# Nanobody designs against MreB

The target is the rod shape-determining protein MreB from Gammaproteobacteria.

Target sequence: MIKKLFTEKLYVKITRNRFEIMKVSGDLAVEVVSPAEPFSTSRLLIGEFRLAERHLSDGIKKVLPKQFLKKSPEILMHPLEMIEGGLSEVEEKILREIALGTGAHKVEIWLGKELTPQEAAEKLENA

Starting nanobody, numbered sequentially along the chain: DVQLQASGGGSVQAGGSLRLSCVASQNLSDFILIGWYRQVPGSQRERVALIYKAQILYAGSVEGRFTISRDNAKNSIYLQMNNLKPEDSAVYYCRALNDNDYWGQGTQVTVSS

Computed backbone of the complex, before any changes:
């Protein structure tokens, strides 16, 4: 039975009302989600929790391979806006909750520079 | 500091009902997120129901059967669980989140077929 081949790693960059969802290996497929009904506000990346979770989940389904046996994905969440002075612990926990709500079994938060796919994979491996 | 005391678990036959309660040691309005999670041994703790500001969310497996509610006057969070199934058996934890992340001690729910 295939083990490691069914554990996908995703790198999700978040800006106002936008998720950019990227596989960190294989075809490096990317899906961009920016819904007409915004999930962000002028002050919060996550204002509408239900909308954010639904749209992220739908976007993840578009980049994941359709396989009969697979494990839940690992997700590195990287907010790129509304982080001046750092991300509060509440904001971090909310982002973590949304990622977990999409079905991920492992979630990490990254606040540094934008990463290559390999760097993102390493962050998830070393967490 | 904040204490969460969970209660109301027990054993029930499939199709039965239980109501879980969680009493917080401070005002529930101080938290941006309150909710119920559950854990079966060997698995990760999973979301059952939560309230984020005014938004209520349920896990798909419990939607229509479980109802989360709150009573701010009693600093209490409730989970009404109806039409219980054996797969609902788990330890149930209440949670309250502000700048800190607080969890109750858990209450066991066992549903027999």
């Amino acid at each position: 039975m295939i083990k490691k081949l069914f554990t996908e790693k995703l790198y999700v960059k978040i800006t106002r009302n936008r998720f950019e969802i990227m596989k960190v290996s294989g075809d490096l497929a990317v899906e961009v989600v920016s819904p007409a009904e915004p999930f962000s506000t002028s002050r919060l990346l996550i204002g509408e929790f239900r909308l954010a979770e639904r749209h992220l989940s739908d976007g993840i389904k578009k980049v994941l391979p359709k396989q009969f046996l697979k494990k839940s994905p690992e997700i590195l969440m990287h907010p790129l806006e509304m982080i001046e002075g750092g991300l509060s612990e509440v904001e971090e926990k909310i982002l973590r909750e949304i990622a977990l709500g999409t079905g991920a079994h492992k979630v990490e938060i990254w606040l540094g520079k934008e990463l290559t796919p390999q760097e993102a994979a390493e962050k998830l491996e070393n967490a | 500091d904040v204490q969460l005391q969970a209660s109301g678990g027990g054993s029930v036959q499939a199709g039965g009902s239980l109501r879980l309660s969680c009493v917080a040691s401070q005002n529930l309005s101080d938290f941006i997120l309150i909710g119920w999670y559950r854990q079966v041994p060997g698995s990760q703790r999973e979301r059952v129901a939560l309230i984020y500001k005014a938004q209520i969310l349920y896990a798909g497996s419990v939607e229509g059967r479980f109802t989360i509610s709150r009573d701010n006057a009693k600093n209490s969070i409730y989970l009404q669980m109806n039409n219980l199934k054996p797969e609902d058996s788990a330890v149930y934890y209440c949670r309250a989140l502000n700048d800190n992340d607080y969890w109750g001690q858990g209450t066991q729910v066992t549903v027999s077929s």

All structures and changes in binding described here are computed predictions, not laboratory measurements.

## L50F/L97Y

In the starting design, the first baseline, binder Leu50 in CDR2 grazes target Phe49 and Glu97, while binder Leu97 in CDR3 rests against target Lys93. Making both aromatic is predicted to be severely damaging. No reliable binding pose emerges. The rings may be too bulky, but either change could be responsible.

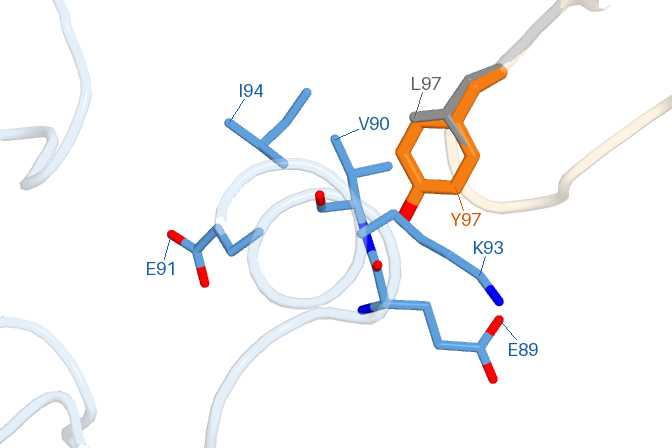
L97Y is overlaid on the baseline pose near target Val90, Lys93 and Ile94, with the old side chain gray, the new one orange and target residues blue. These views use one predicted model apiece and draw its polar contacts as dashes; the discussion ignores those that don't recur across predictions.

## L50R/N98S

This design replaces binder Leu50 with arginine and CDR3 Asn98, which only brushes target Val90, with serine. The predicted effect is highly damaging, and the nanobody cannot be placed with confidence. Arginine might complement target Glu97, but it would also lie near target Arg50, and its effect cannot be separated from that of N98S.

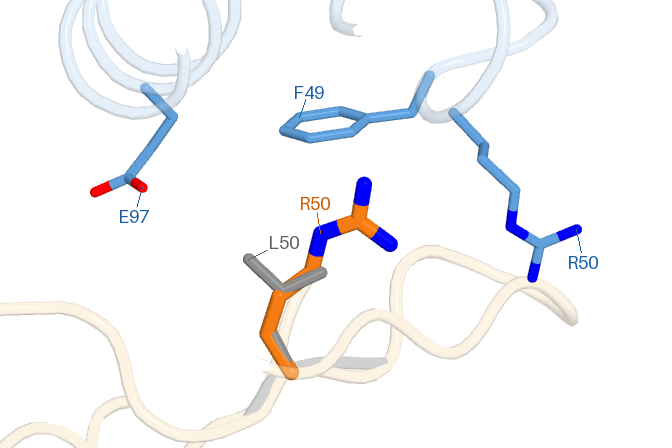
L50R is overlaid on the baseline pose beside target Phe49, Arg50 and Glu97.

## L28I/I32V

Both changes fall in CDR1, where binder Leu28 has no lasting target contact and Ile32 lies against target Val90. The pair is predicted to be advantageous and becomes the baseline. Val32 keeps the hydrophobic contact with one carbon fewer, and Ile28 remains off the interface. The contacts do not explain the gain or show which change supplies it.

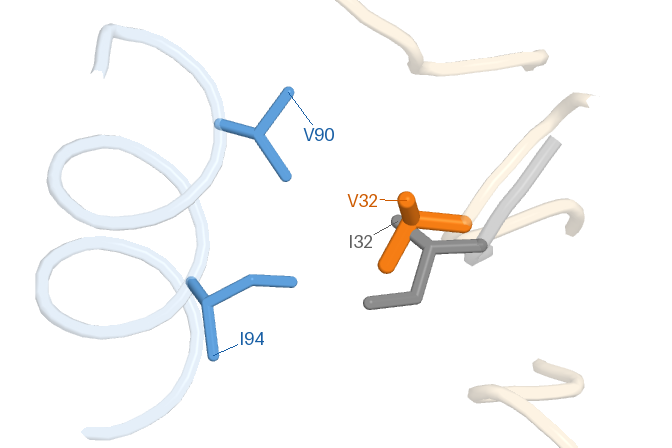
I32V is shown with target Val90 and Ile94.

## R95H

Binder Arg95 in CDR3 forms a salt bridge with Glu97 on a target helix. Histidine in its place is predicted to be severely damaging. The model finds no dependable pose, probably because the shorter, mostly neutral side chain cannot maintain that ion pair.

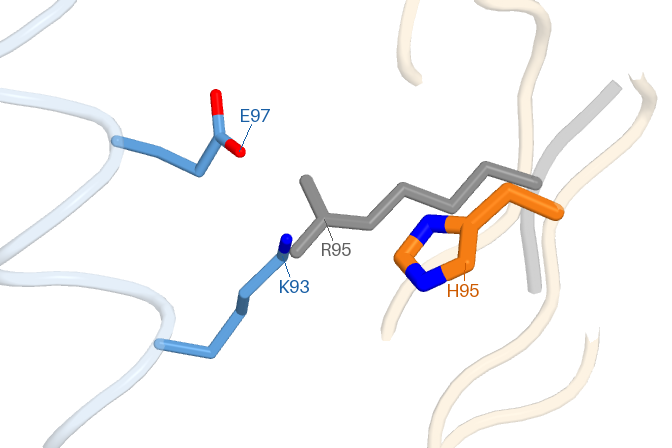
R95H is shown with target Lys93 and Glu97.

## I34L/L57H

Binder Ile34 in CDR1 makes no consistent target contact, whereas Leu57 in CDR2 sits against target Phe49 and Arg50. Changing them to leucine and histidine is predicted to be damaging. Leu34 stays clear of the target. His57 still touches target Phe49 and gains a hydrogen bond to Glu53, but loses Arg50. Binder framework Gln44 also loses its hydrogen bond to the backbone of target His105. A polar ring may suit position 57 poorly, although this design does not isolate it.

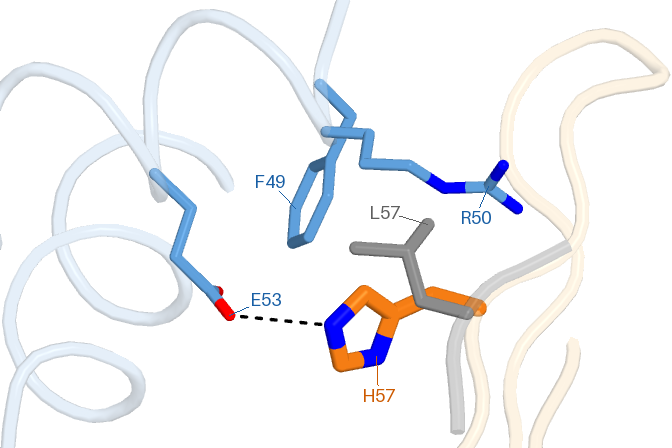
L57H is shown with target Phe49, Arg50 and Glu53.

## L50G/L57F

Here glycine removes the side chain of binder Leu50, and phenylalanine enlarges binder Leu57. Both leucines border target Phe49. The combination is predicted to be strongly damaging and yields no trustworthy pose. A cavity, a more flexible CDR2 or crowding by the new ring could each contribute.

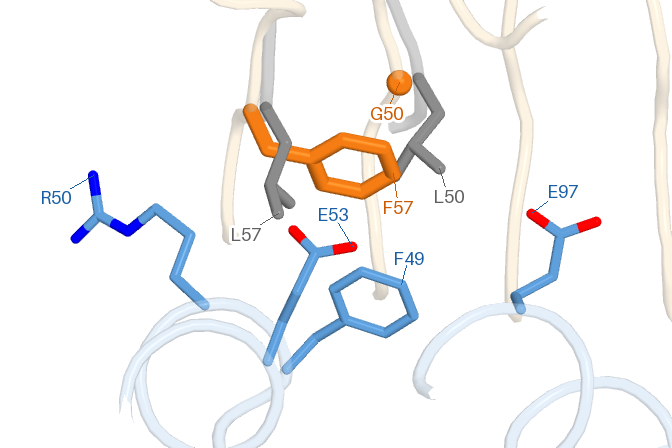
L50G and L57F are shown with target Phe49, Arg50, Glu53 and Glu97.

## Q55L/L57F

Binder Gln55 in CDR2 hydrogen-bonds to the backbone of target Gly47 and Phe49 and contacts Glu48 and Phe49. It becomes leucine, while binder Leu57, against target Phe49 and Arg50, becomes phenylalanine. Severe damage is predicted, with the pose left uncertain. Leucine's side chain cannot form hydrogen bonds, which offers one explanation, but Phe57 may share the blame.

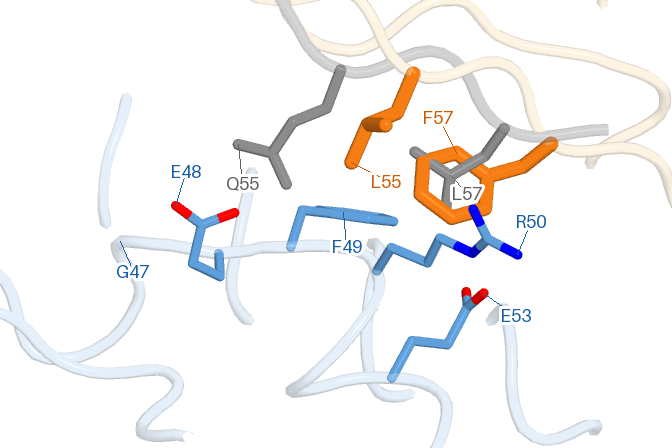
Q55L and L57F are shown with target Gly47, Glu48, Phe49, Arg50 and Glu53.

## L33R

Binder Leu33 in CDR1 makes a hydrophobic contact with Ile94 on a target helix. Arginine here is predicted to be highly damaging. No convincing complex forms in the model. Despite the glutamates nearby on the target, placing a long, charged side chain against isoleucine is probably costly.

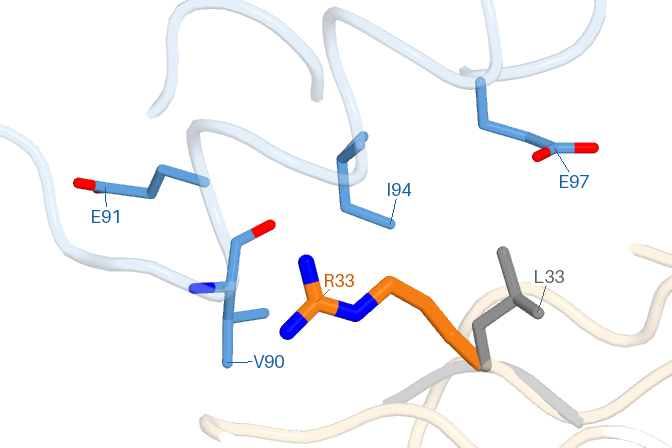
L33R is overlaid on the baseline pose near target Val90, Glu91, Ile94 and Glu97.

## L57V

This change shortens binder Leu57, which lies against target Phe49 and Arg50, to valine. It is predicted to be advantageous and joins L28I/I32V in the baseline. Val57 retains both partners, so the contacts alone do not account for the improvement. A compact, β-branched side chain may fit more easily or steady the binder's strand.

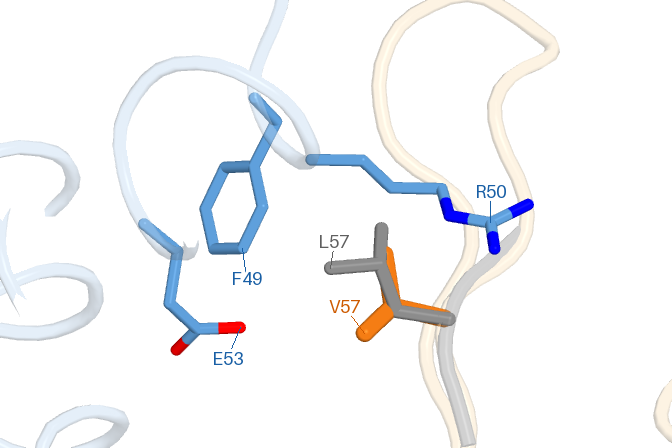
L57V is shown with target Phe49, Arg50 and Glu53.

## L97D

Aspartate replaces binder Leu97, whose side chain leans on target Lys93. The change is predicted to be strongly damaging. Asp97 keeps that contact and forms a salt bridge with the lysine, while binder Leu50 loses touch with target Glu97. The ion pair may not repay the cost of putting a charge beside hydrophobic target Val90 and Ile94.

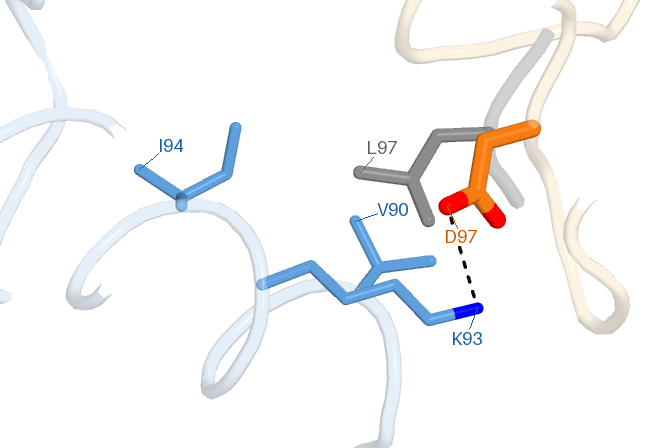
L97D is shown with target Val90, Lys93 and Ile94.

## D99N

Binder Asp99 in CDR3 makes only glancing contact with target Glu89 and Val90. Its neutral counterpart, asparagine, is predicted to be tolerated, with essentially no change, and the baseline stays as it is. Asn99 touches the same residues just as lightly, suggesting that charge matters little at this edge of the interface.

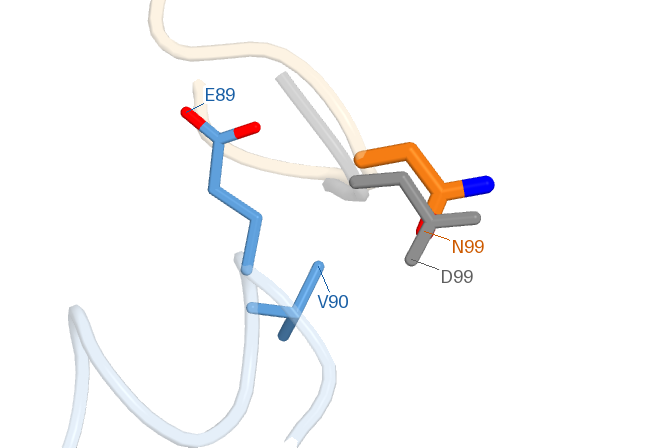
D99N is shown with target Glu89 and Val90.

## R95Q

Glutamine replaces binder Arg95, the salt-bridge partner of target Glu97. The prediction is severely damaging. Gln95 merely grazes target Lys93. Binder Leu33 separates from target Ile94, binder Leu50 leaves target Phe49, and binder Arg47 loses its hydrogen bond to the backbone of target Glu97. Binder Lys53 gains contact with target Leu44, and binder Glu63 pairs with target Arg50. These scattered differences suggest that the nanobody shifts when the salt bridge goes unreplaced.

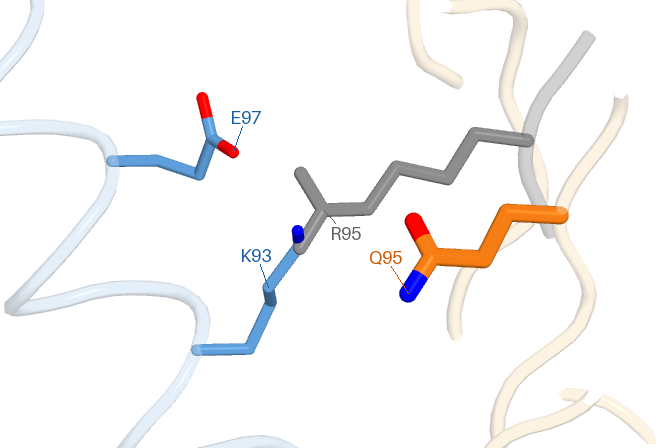
R95Q is shown with target Lys93 and Glu97.

## V57H

Binder Val57, against target Phe49 and Arg50, becomes histidine, this time with no accompanying change. The result is predicted to be highly damaging. His57 keeps both contacts and adds a hydrogen bond to target Glu53, while binder Leu50 loses contact with target Glu97. As with I34L/L57H, the added bond brings no net benefit, which suggests that the site prefers a small, nonpolar side chain.

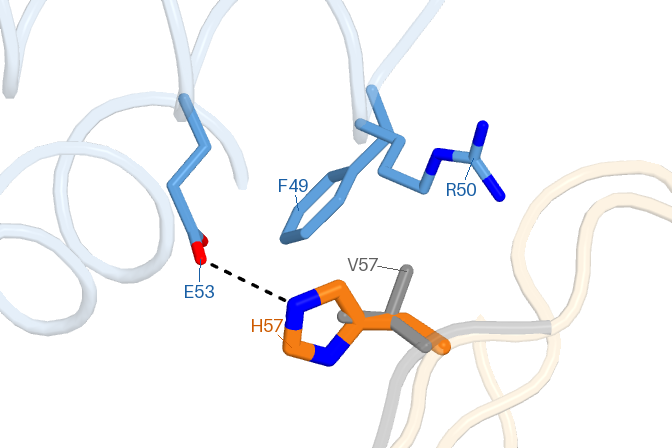
V57H is shown with target Phe49, Arg50 and Glu53.

## Q55I

This design changes only binder Gln55, which touches target Glu48 and hydrogen-bonds to the backbone of Gly47 and Phe49. Isoleucine is predicted to be severely damaging. As with Q55L/L57F, no reliable pose remains. The target's exposed backbone probably needs a polar partner, which neither hydrocarbon side chain provides.

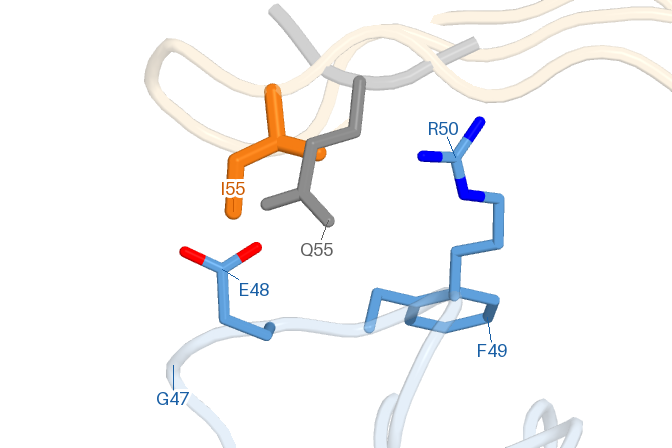
Q55I is shown with target Gly47, Glu48, Phe49 and Arg50.

## K53F

Binder Lys53 in CDR2 just reaches Leu44 in a target loop. Phenylalanine is predicted to be advantageous, and the baseline becomes L28I/I32V/K53F/L57V. Phe53 settles against target Leu44, and neighboring binder Tyr52 gains side-chain contact with target Ile46, although binder Leu50 loses contact with target Glu97. An aromatic ring likely covers this hydrophobic loop better than a flexible, charged lysine.

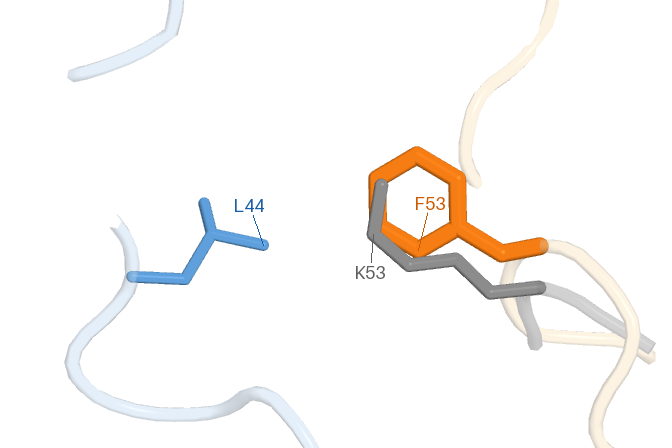
K53F is shown with target Leu44.

## R95Y/L97D

In the baseline, binder Arg95 pairs with target Glu97, and binder Leu97 contacts target Val90 and Lys93. Changing them to tyrosine and aspartate is predicted to be tolerated, with no clear gain, so neither is carried forward.

The salt bridge disappears and Tyr95 lies against target Lys93. Asp97 touches target Val90 but approaches the like charge of Glu89. Binder Tyr37 gains contact and a hydrogen bond with target Lys93, and binder Leu33 reaches target Val90. Meanwhile, binder Arg47 loses its bond to the backbone of target Glu97, binder Tyr52 loses its side-chain contact with target Ile46, and binder Asp101 no longer rests on target Lys93. The rearranged contacts appear to offset the losses.

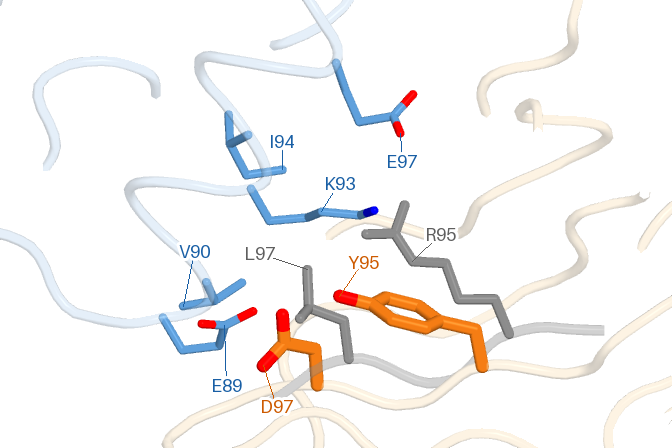
R95Y and L97D are shown with target Glu89, Val90, Lys93, Ile94 and Glu97.

## L97D with Phe53 present

Binder Leu97, against target Val90 and Lys93, becomes aspartate while Arg95 is retained. This is predicted to be strongly damaging. Asp97 forms a salt bridge with target Lys93 but gives up Val90, and binder Val57 loses target Arg50. Lost hydrophobic contact is a plausible cause. Comparison with the preceding design shows that R95Y compensates for Asp97 in the model, perhaps by letting it stay against target Val90.

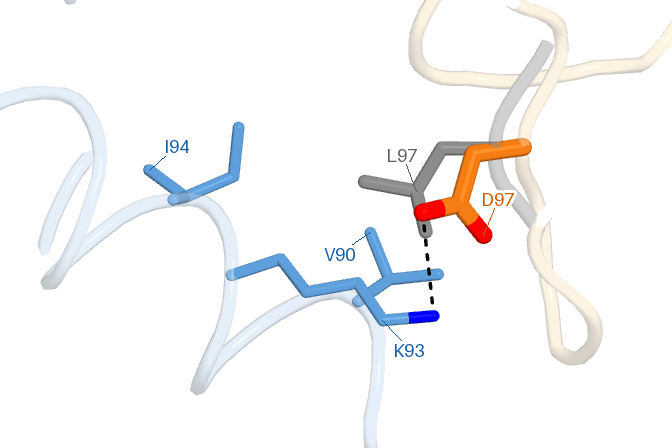
L97D is shown with target Val90, Lys93 and Ile94.

## D30R/L97D

Binder Asp30 in CDR1, which has no stable target contact, becomes arginine, and aspartate again replaces binder Leu97 beside target Val90 and Lys93. The pair is predicted to be highly damaging. Arg30 does not engage the target. Asp97 loses target Val90 and pairs with Lys93, while binder Asp101 loses its own salt bridge to that lysine, so one ion pair simply replaces another. L97D is probably the main cause, since it is strongly damaging alone.

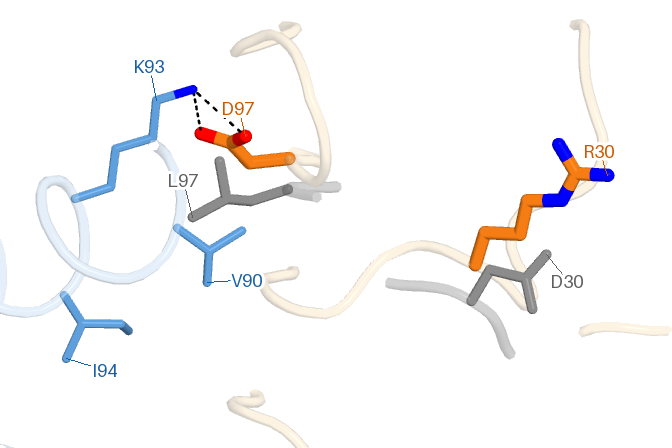
L97D, from the D30R/L97D design, is shown with target Val90, Lys93 and Ile94.

## The best design and what MreB favors

The best design carries L28I/I32V/K53F/L57V. Its modelled interface is confident, and its predicted binding is far better than that of the starting nanobody.

Final sequence: DVQLQASGGGSVQAGGSLRLSCVASQNISDFVLIGWYRQVPGSQRERVALIYFAQIVYAGSVEGRFTISRDNAKNSIYLQMNNLKPEDSAVYYCRALNDNDYWGQGTQVTVSS

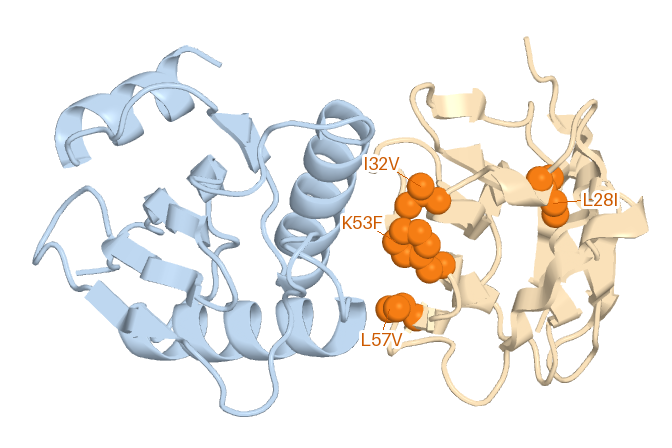
The final complex is shown with the target pale blue, the binder pale orange and the side chains that differ from the start as orange spheres.

Along the target helix bearing Val90, Lys93 and Ile94, the predictions favor aliphatic side chains at binder positions 32, 33 and 97, with binder Asp101 pairing with the lysine. Target Glu97 takes a salt bridge from binder Arg95, further supported by framework Tyr37 and Arg47. Binder Arg47 also reaches target Phe49 and Glu53, although these framework positions are not varied here.

Around target Leu44 to Arg50, the predictions favor hydrophobic cover combined with backbone hydrogen bonds. Binder Phe53 covers target Leu44, binder Tyr52 contacts target Ile46, Phe49 and Ile94, and the compact binder Val57 fits against target Phe49 and Arg50. Binder position 55 appears to need a polar group, such as glutamine's amide, for the target backbone.

The predictions disfavor arginine at binder position 33, isoleucine at 55, histidine at 57, and histidine or glutamine at 95. Aspartate at 97 is tolerated only alongside Tyr95. Replacements for binder Leu50 also fare badly, but always in combination with another change. At this site, an added hydrogen bond or salt bridge is not enough to justify giving up a well-fitting hydrophobic side chain.